A helical protein surface poses a mixed chemical problem: its hydrophobic side chains lie right beside charged and polar ones, and a binder must cover the former without stranding the latter. Here the surface belongs to a bacterial phage transcriptional regulator of the RinA family, and the binder is a nanobody. Every structure and outcome below comes from computation, with nothing measured.

Target: MKEYWDQAQRLRRRIDRKIHEIRVLRQRAEGMNGSGINDMPRTVSPDRSKMEGTVFRIMALEQEIQETQREYDALLADMEARIKAVDDADCCDLLSKRYLEFKSWNMIAADFGYSVQHIYRLRDKAVQKLRADESS

Starting nanobody: QLQLVESGGGLVQAGGSMRLSCAASGSIIDDIMGWHRQAPGKQRELVAAILGGGTGYDDSVKGRFTISRDNTKNTVYLQMNSLKVEDTAVYYCARVVWVGDRLNLYWGQGTQVTVSS

Co-folded model of the target and the binder:
């Protein structure tokens, strides 16, 4: 239960970190083309393989992102199908907000207009319905 | 804006030279472009990449291979000199395109390079 339903958020965070690293590396690579808007010190003896390593690293990261995006998209599609199979509309909405939209339980309570304790009871109901679907 | 078409592969003797071309649909000026290769029984590996005026190479090809591009023709080139038997592989052109916040990596169909001793 916990590992499967939390995996989408972990994959999304992994993708976002790699995208951020690419943006930093792209700024460094573009600054090396003579813009001078690089916050790196210019007094250090430049290493030409450092520039080559930066561009090569960007392309490698992009390949890693594509693989992780495919895994993430497949997981989200499977999670959506499982959520839609739940026969309670409030349980479906709660599961979608939690596991597809990555909202906290407090935010979900605010969205529903319920107390947090009511949301925890609805969560427990939703978990039982998901476990009923896990029969082979 | 979808297609990458490689050309220029073939048979060459060790020590020889060969130039690969990759024609892209649409402008490549803001894209990172690269060449990968896959030898029989091995994983596909990044060989060279280009972004703006910057280039990067795998250590096994440094000094022998040169990646370049012509933005007016939307074409990327790989000049391969001093070819070795171990350079034998299918070579794939790769293009990275951002569509909103999603990164899309496009591959060509590949071109065979065979280096004979």
């Amino acid at each position: 239960m916990k590992e499967y339903w939390d995996q989408a958020q972990r994959l999304r965070r992994r993708i976002d970190r790699k995208i951020h690293e690419i943006r930093v590396l792209r700024q460094r690579a573009e600054g090396m083309n003579g813009s001078g808007i690089n916050d790196m010190p210019r007094t250090v003896s430049p290493d030409r393989s450092k520039m080559e390593g930066t561009v090569f690293r960007i392309m490698a990261l992009e390949q890693e992102i594509q693989e992780t995006q495919r895994e993430y998209d497949a997981l989200l599609a499977d999670m959506e199908a499982r959520i839609k199979a739940v026969d309670d509309a409030d349980c479906c909405d709660l599961l979608s907000k939690r596991y597809l939209e990555f909202k906290s339980w407090n935010m979900i309570a605010a969205d529903f207009g319920y107390s947090v304790q009511h949301i925890y009871r609805l969560r427990d109901k939703a978990v039982q319905k998901l476990r009923a679907d896990e029969s082979s | 804006q979808l297609q990458l078409v490689e050309s220029g592969g073939g048979l060459v003797q060790a020590g020889g030279s060969m130039r690969l071309s990759c024609a892209a649909s649409g402008s490549i000026i803001d894209d990172i472009m690269g060449w990968h290769r896959q030898a029989p029984g091995k994983q596909r590996e990044l060989v060279a990449a280009i972004l703006g005026g910057g280039t990067g190479y795998d250590d096994s090809v440094k000094g022998r291979f040169t990646i370049s591009r012509d933005n007016t023709k939307n074409t990327v080139y790989l000049q391969m000199n001093s070819l070795k038997v171990e350079d034998t592989a299918v070579y794939y052109c790769a293009r990275v395109v951002w569509v909103g916040d999603r990164l899309n990596l496009y591959w060509g169909q590949g071109t065979q390079v065979t280096v004979s001793s």

Numbering runs sequentially along each chain, not by an antibody scheme. All mutations are in the nanobody, and each variant is made from and compared with the incumbent, the best design so far.

We begin with A49Y in CDR2, where alanine rests against target M59. Predicted affinity falls sharply, and the variant cannot be placed on the target with confidence. There is probably too little room here for an aromatic ring.

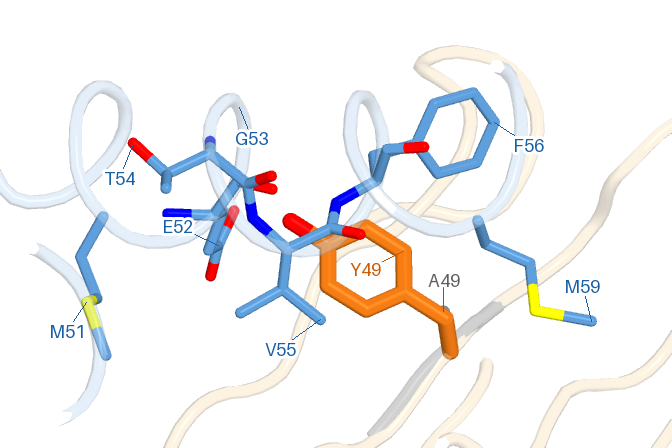
A49Y laid onto the earlier pose near target V55, F56 and M59, with the old side chain gray, the new one orange and target residues blue. Here and below, any dashes link polar atoms that lie close in one sampled model; some don't hold up in repeat predictions, and the text doesn't count them.

D101F replaces a CDR3 aspartate that grazes target I19 and R23. The variant scores level with the incumbent. Phenylalanine only brushes target R12, I19 and Q69, apparently burying too little surface to matter.

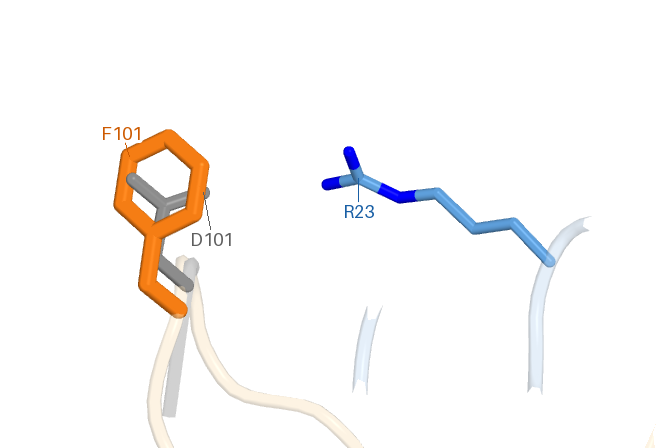
D101F beside target R23.

V97M lengthens a CDR3 side chain that has no lasting contact with the target. Predicted affinity is essentially unchanged, and methionine finds no partner either.

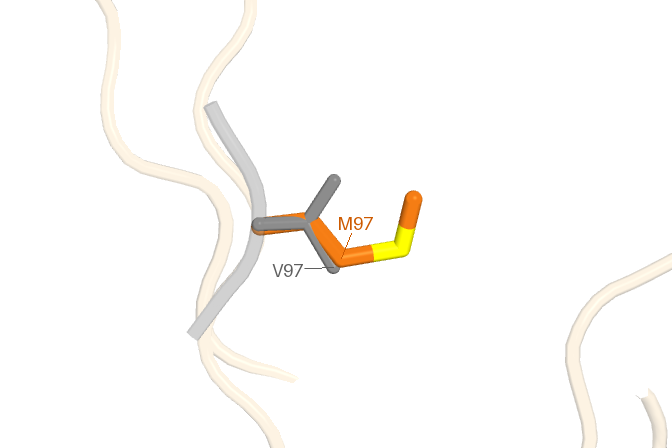
V97M, with no target residue close enough to draw.

G52A adds a methyl group to a CDR2 glycine that does not engage the target. The two designs score alike. Alanine also stays out of contact, and the loop seems to tolerate it.

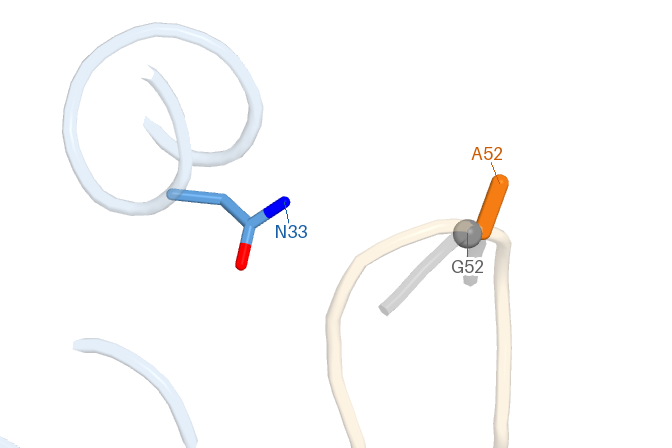
G52A near target N33.

In CDR3, V96Y enlarges a valine lying against target M59 and E62. The variant is expected to bind about as well as the incumbent. Tyrosine keeps only M59, and contacts shift elsewhere: binder D101 gains a salt bridge to target R23, while binder H36 loses its hydrogen bond to target Q63. Such gains and losses may cancel.

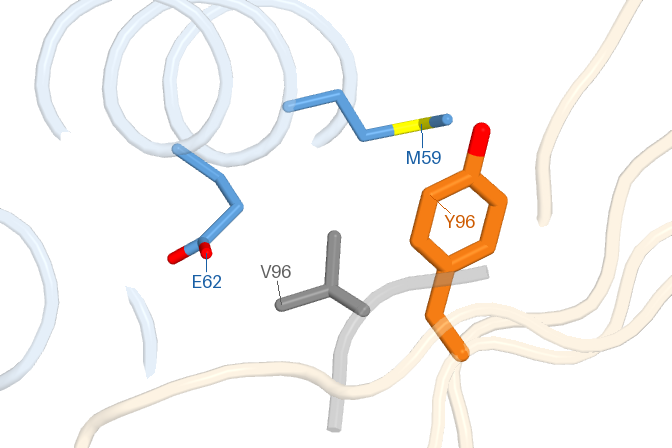
V96Y with target M59 and E62.

A94Y and L105N come together in CDR3. The alanine skims target M59, while the leucine lies against target Q66 and hydrogen-bonds to it through the backbone. Predicted affinity holds steady. Y94 meets M59 and hydrogen-bonds to target E62, whereas N105 still touches Q66 but loses the backbone bond. One mutation could be masking the other. The starting design remains the incumbent.

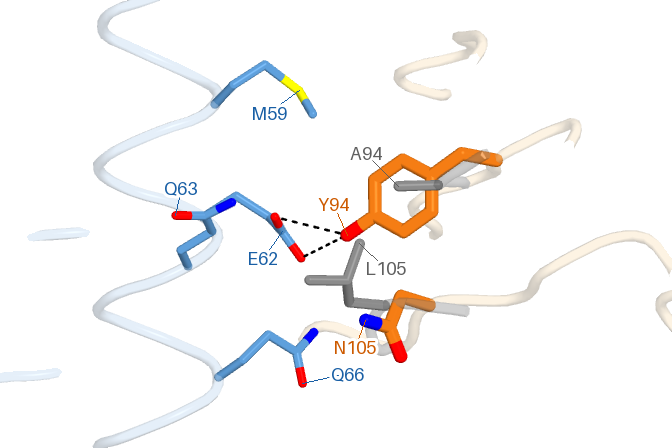
A94Y and L105N among target M59, E62, Q63 and Q66.

L103N alters a CDR3 leucine that contacts target E62 and I65 and makes a backbone hydrogen bond to target Q69. This variant scores above the incumbent and replaces it. Asparagine hydrogen-bonds to E62, the backbone of binder G53 bonds to target R48, and binder A94 settles against target M59. A smaller side chain may let the nanobody seat differently, with the amide offering the glutamate a partner.

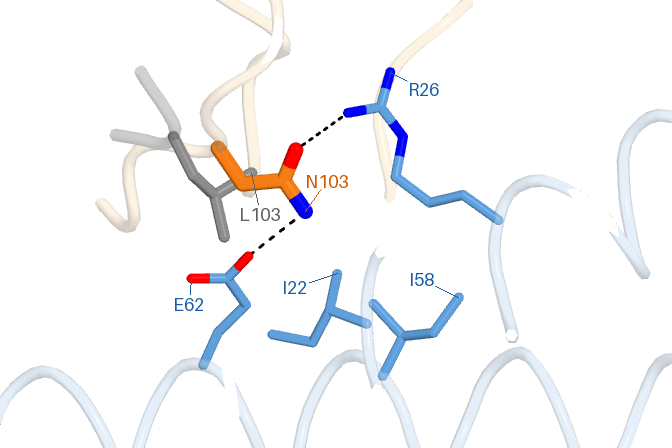
L103N, with the old binder laid onto the new pose, near target I22, R26, I58 and E62.

R102H changes a CDR3 arginine that forms a salt bridge with target D73 in the starting design but has no regular partner in the incumbent. Predicted affinity barely moves. Histidine is equally unengaged, so there seems to be little to lose in this pose.

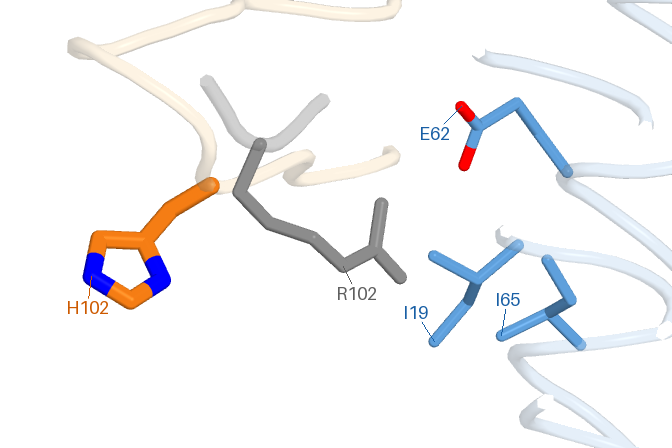
R102H near target I19, E62 and I65.

D58M in CDR2 is paired with W98Y in CDR3, where the old residues touch target F56 and R26, respectively. The result is a near tie. Both contacts persist and Y98 adds a hydrogen bond to target E62, while binder L105 loses touch with that glutamate. An added hydrogen bond does not guarantee a predicted gain.

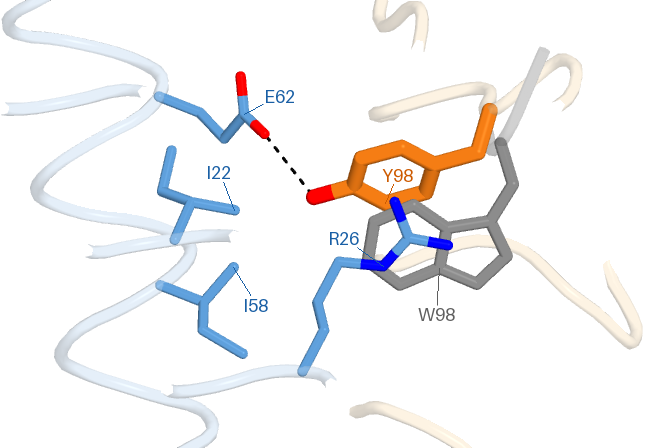
W98Y with target I22, R26, I58 and E62.

Y57F removes the hydroxyl from a CDR2 tyrosine at the fringe of target F56. The variant scores about the same. The ring remains in marginal contact, and the bond from binder G53 to target R48 disappears at no evident cost.

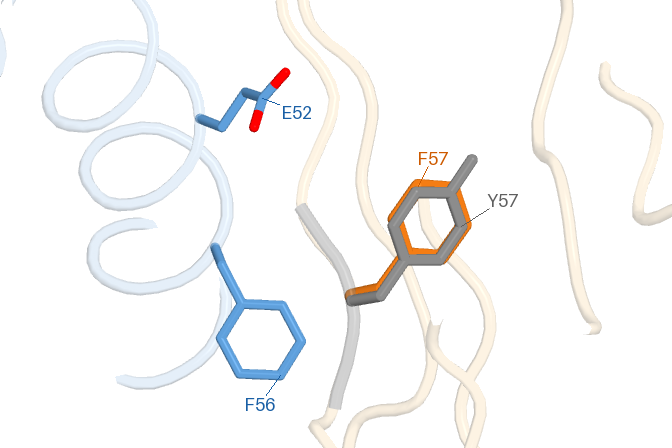
Y57F beside target E52 and F56.

D101I replaces the CDR3 aspartate, which now forms a salt bridge with target R23. Expected binding strength stays much as it was. Isoleucine bonds to R23 through its backbone instead, suggesting that the charge pair is dispensable, as exposed salt bridges often are.

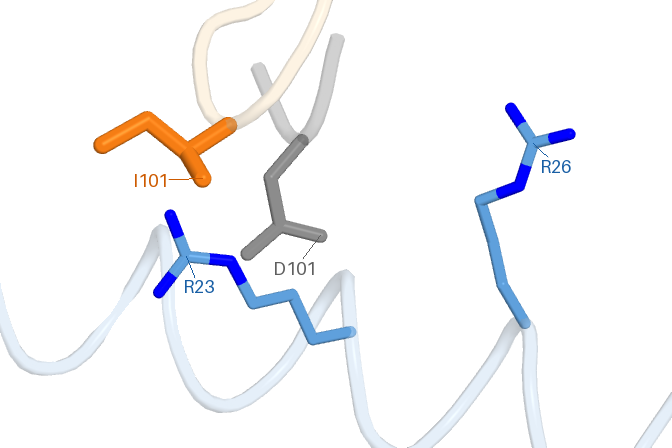
D101I with target R23 and R26.

G53S gives a side chain to the CDR2 glycine whose backbone bonds to target R48. The variant scores on a par with the incumbent. Serine makes no persistent contact, so that bond probably contributes little.

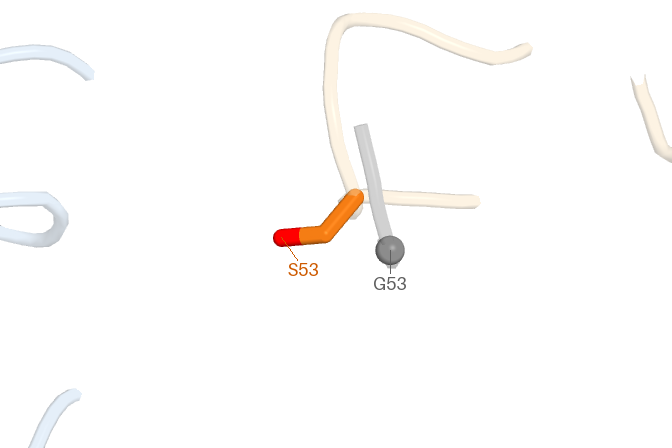
G53S, with no target residue within drawing range.

L105V shortens a CDR3 leucine that spans target E62, Q63 and Q66 and has a backbone hydrogen bond to Q66. Predicted affinity drops steeply. Valine still touches E62 and Q66 but loses Q63 and the bond, and binder A94 leaves target M59. Valine branches close to the backbone and may lack the reach or shape to hold this end of the loop in place.

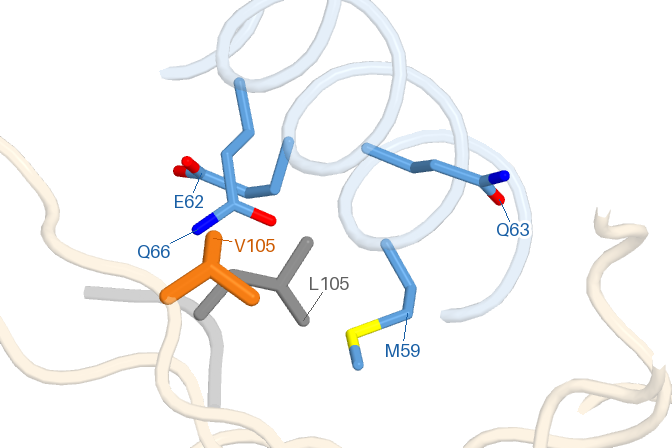
L105V among target M59, E62, Q63 and Q66.

L105Q changes the same leucine, together with G100T at a CDR3 glycine that grazes target R26. The variant is expected to be a weaker binder. T100 has no stable contact. Q105 touches target E62, keeps the backbone bond to target Q66 and bonds to the backbone of target Q63, yet binder A94 again leaves target M59. Losing leucine's nonpolar bulk may be costly, though losing glycine's flexibility could be too.

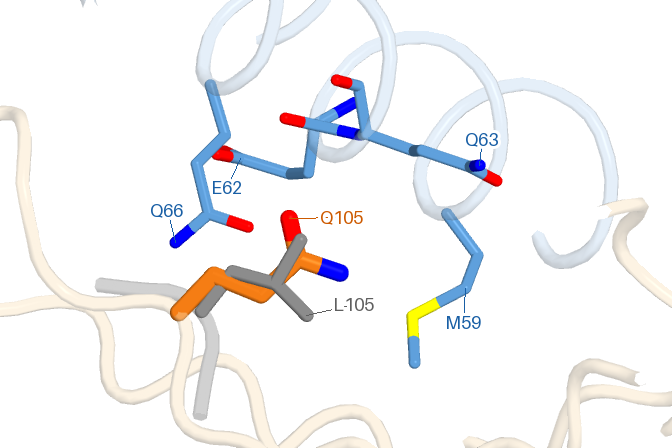
L105Q among target M59, E62, Q63 and Q66.

In CDR1, I32T replaces an isoleucine resting on target I58 and M59. Predicted affinity rises, and the new incumbent carries both I32T and L103N. Threonine retains M59 and hydrogen-bonds to target E62. Binder L51 takes over target I58, while binder W98 reaches target I19 and also bonds to E62. With a methyl and a hydroxyl, threonine plausibly suits this border between hydrophobic and charged surface.

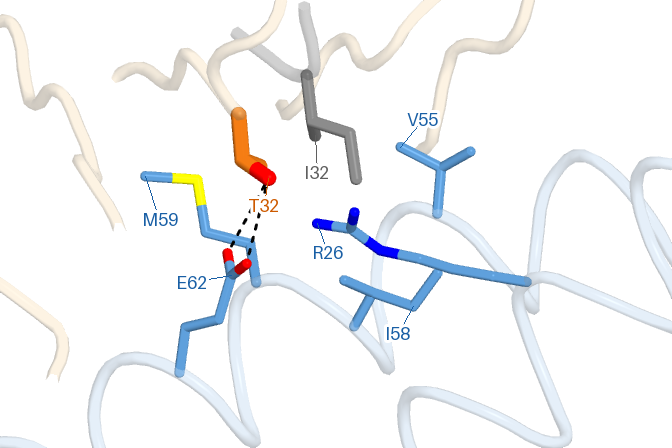
I32T with target R26, V55, I58, M59 and E62.

I29S in CDR1 accompanies N103V in CDR3. The isoleucine has no regular target contact, and the asparagine now hydrogen-bonds to target Q69 and the backbone of target E62. The pair scores above the incumbent, and both mutations are carried forward. S29 remains uninvolved, while V103 nestles against target I65 and Q66 and keeps the backbone bond to Q69. Binder L105 also gains contact with target Q63. A snug fit for valine is a likely reason, although the two mutations are not tested separately.

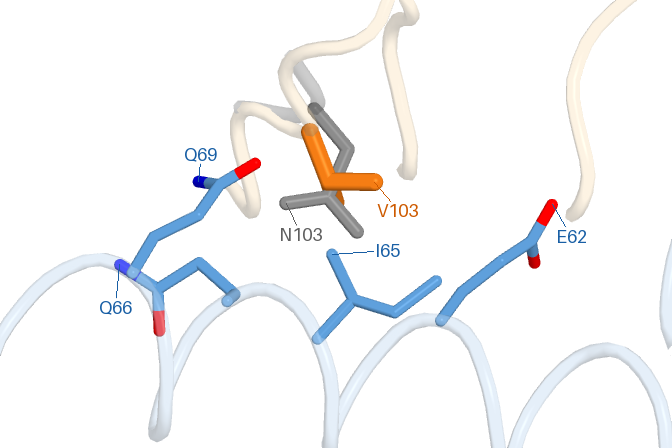
N103V with target E62, I65, Q66 and Q69.

V103R puts a long, charged side chain in place of that valine against target I65 and Q66. The variant scores far below the incumbent. Arginine keeps I65 and the backbone bond to target Q69 but loses Q66, and binder W98 no longer rests against target E62. These modest changes do not fully explain the drop, though arginine may be too bulky here.

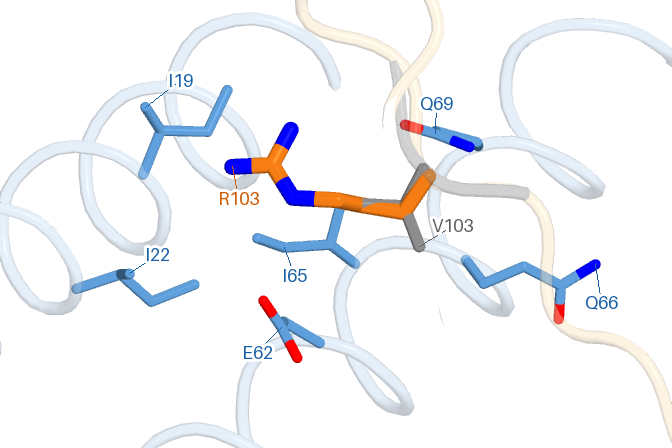
V103R among target I19, I22, E62, I65, Q66 and Q69.

T32M and M33R alter neighbors in CDR1. The threonine touches target M59 and bonds to target E62, while binder M33 only brushes M59. Predicted affinity falls. M32 spreads over target V55, I58 and M59 without the E62 bond, R33 stays peripheral, and binder W98 loses target I19 and I22. This fits a preference for a small hydrogen-bond donor at position 32, but R33 may share the blame.

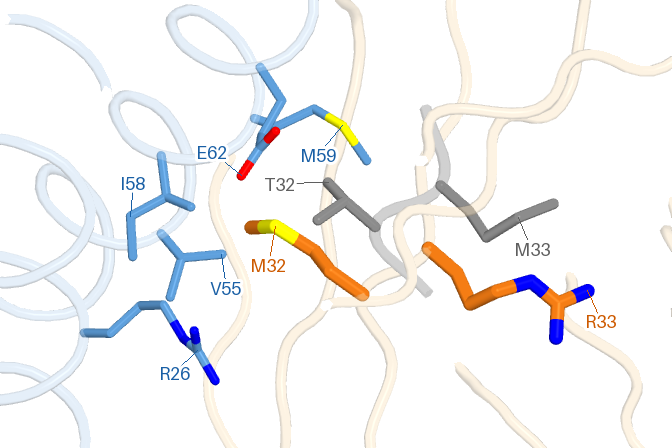
T32M and M33R near target R26, V55, I58, M59 and E62.

The best design overall differs from the start by I29S, I32T and L103V. It scores far above the start, and its interface is predicted with moderate confidence.

Final nanobody: QLQLVESGGGLVQAGGSMRLSCAASGSISDDTMGWHRQAPGKQRELVAAILGGGTGYDDSVKGRFTISRDNTKNTVYLQMNSLKVEDTAVYYCARVVWVGDRVNLYWGQGTQVTVSS

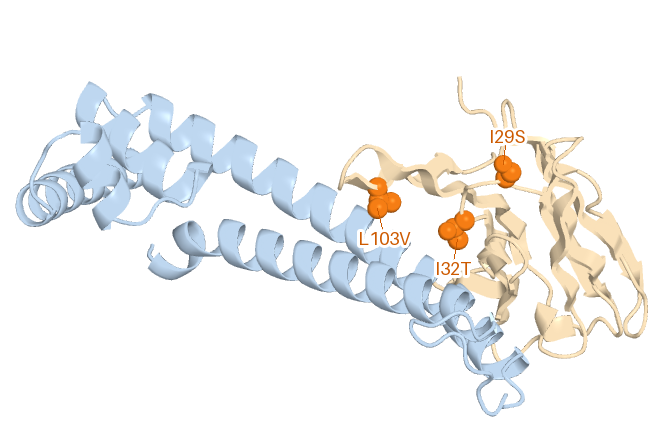
The final complex, with the target pale blue, the binder pale orange and the side chains that differ from the start as orange spheres.

The predictions favor a binder that covers the target's hydrophobic patch while giving target E62 hydrogen-bond partners. Binder L46, A49, L51 and D58 together cover target V55, F56, I58 and M59, and binder H36 bonds to target Q63. A small polar residue at binder position 32 links M59 to E62. Binder W98 also bonds to E62 while laying its ring against target I19, I22 and I65. Farther along the target helix, the predictions favor a compact residue at binder position 103, valine in the best design, against I65 and Q66, and leucine at binder position 105 against Q63 and Q66.

They disfavor a large ring at binder position 49, arginine at 103 and valine at 105, as well as the pairs T32M with M33R and G100T with L105Q. The mutations tried at binder positions 52, 53, 57, 97, 101 and 102 make little predicted difference, which suggests that fit along the central target helix matters more than contacts at the rim.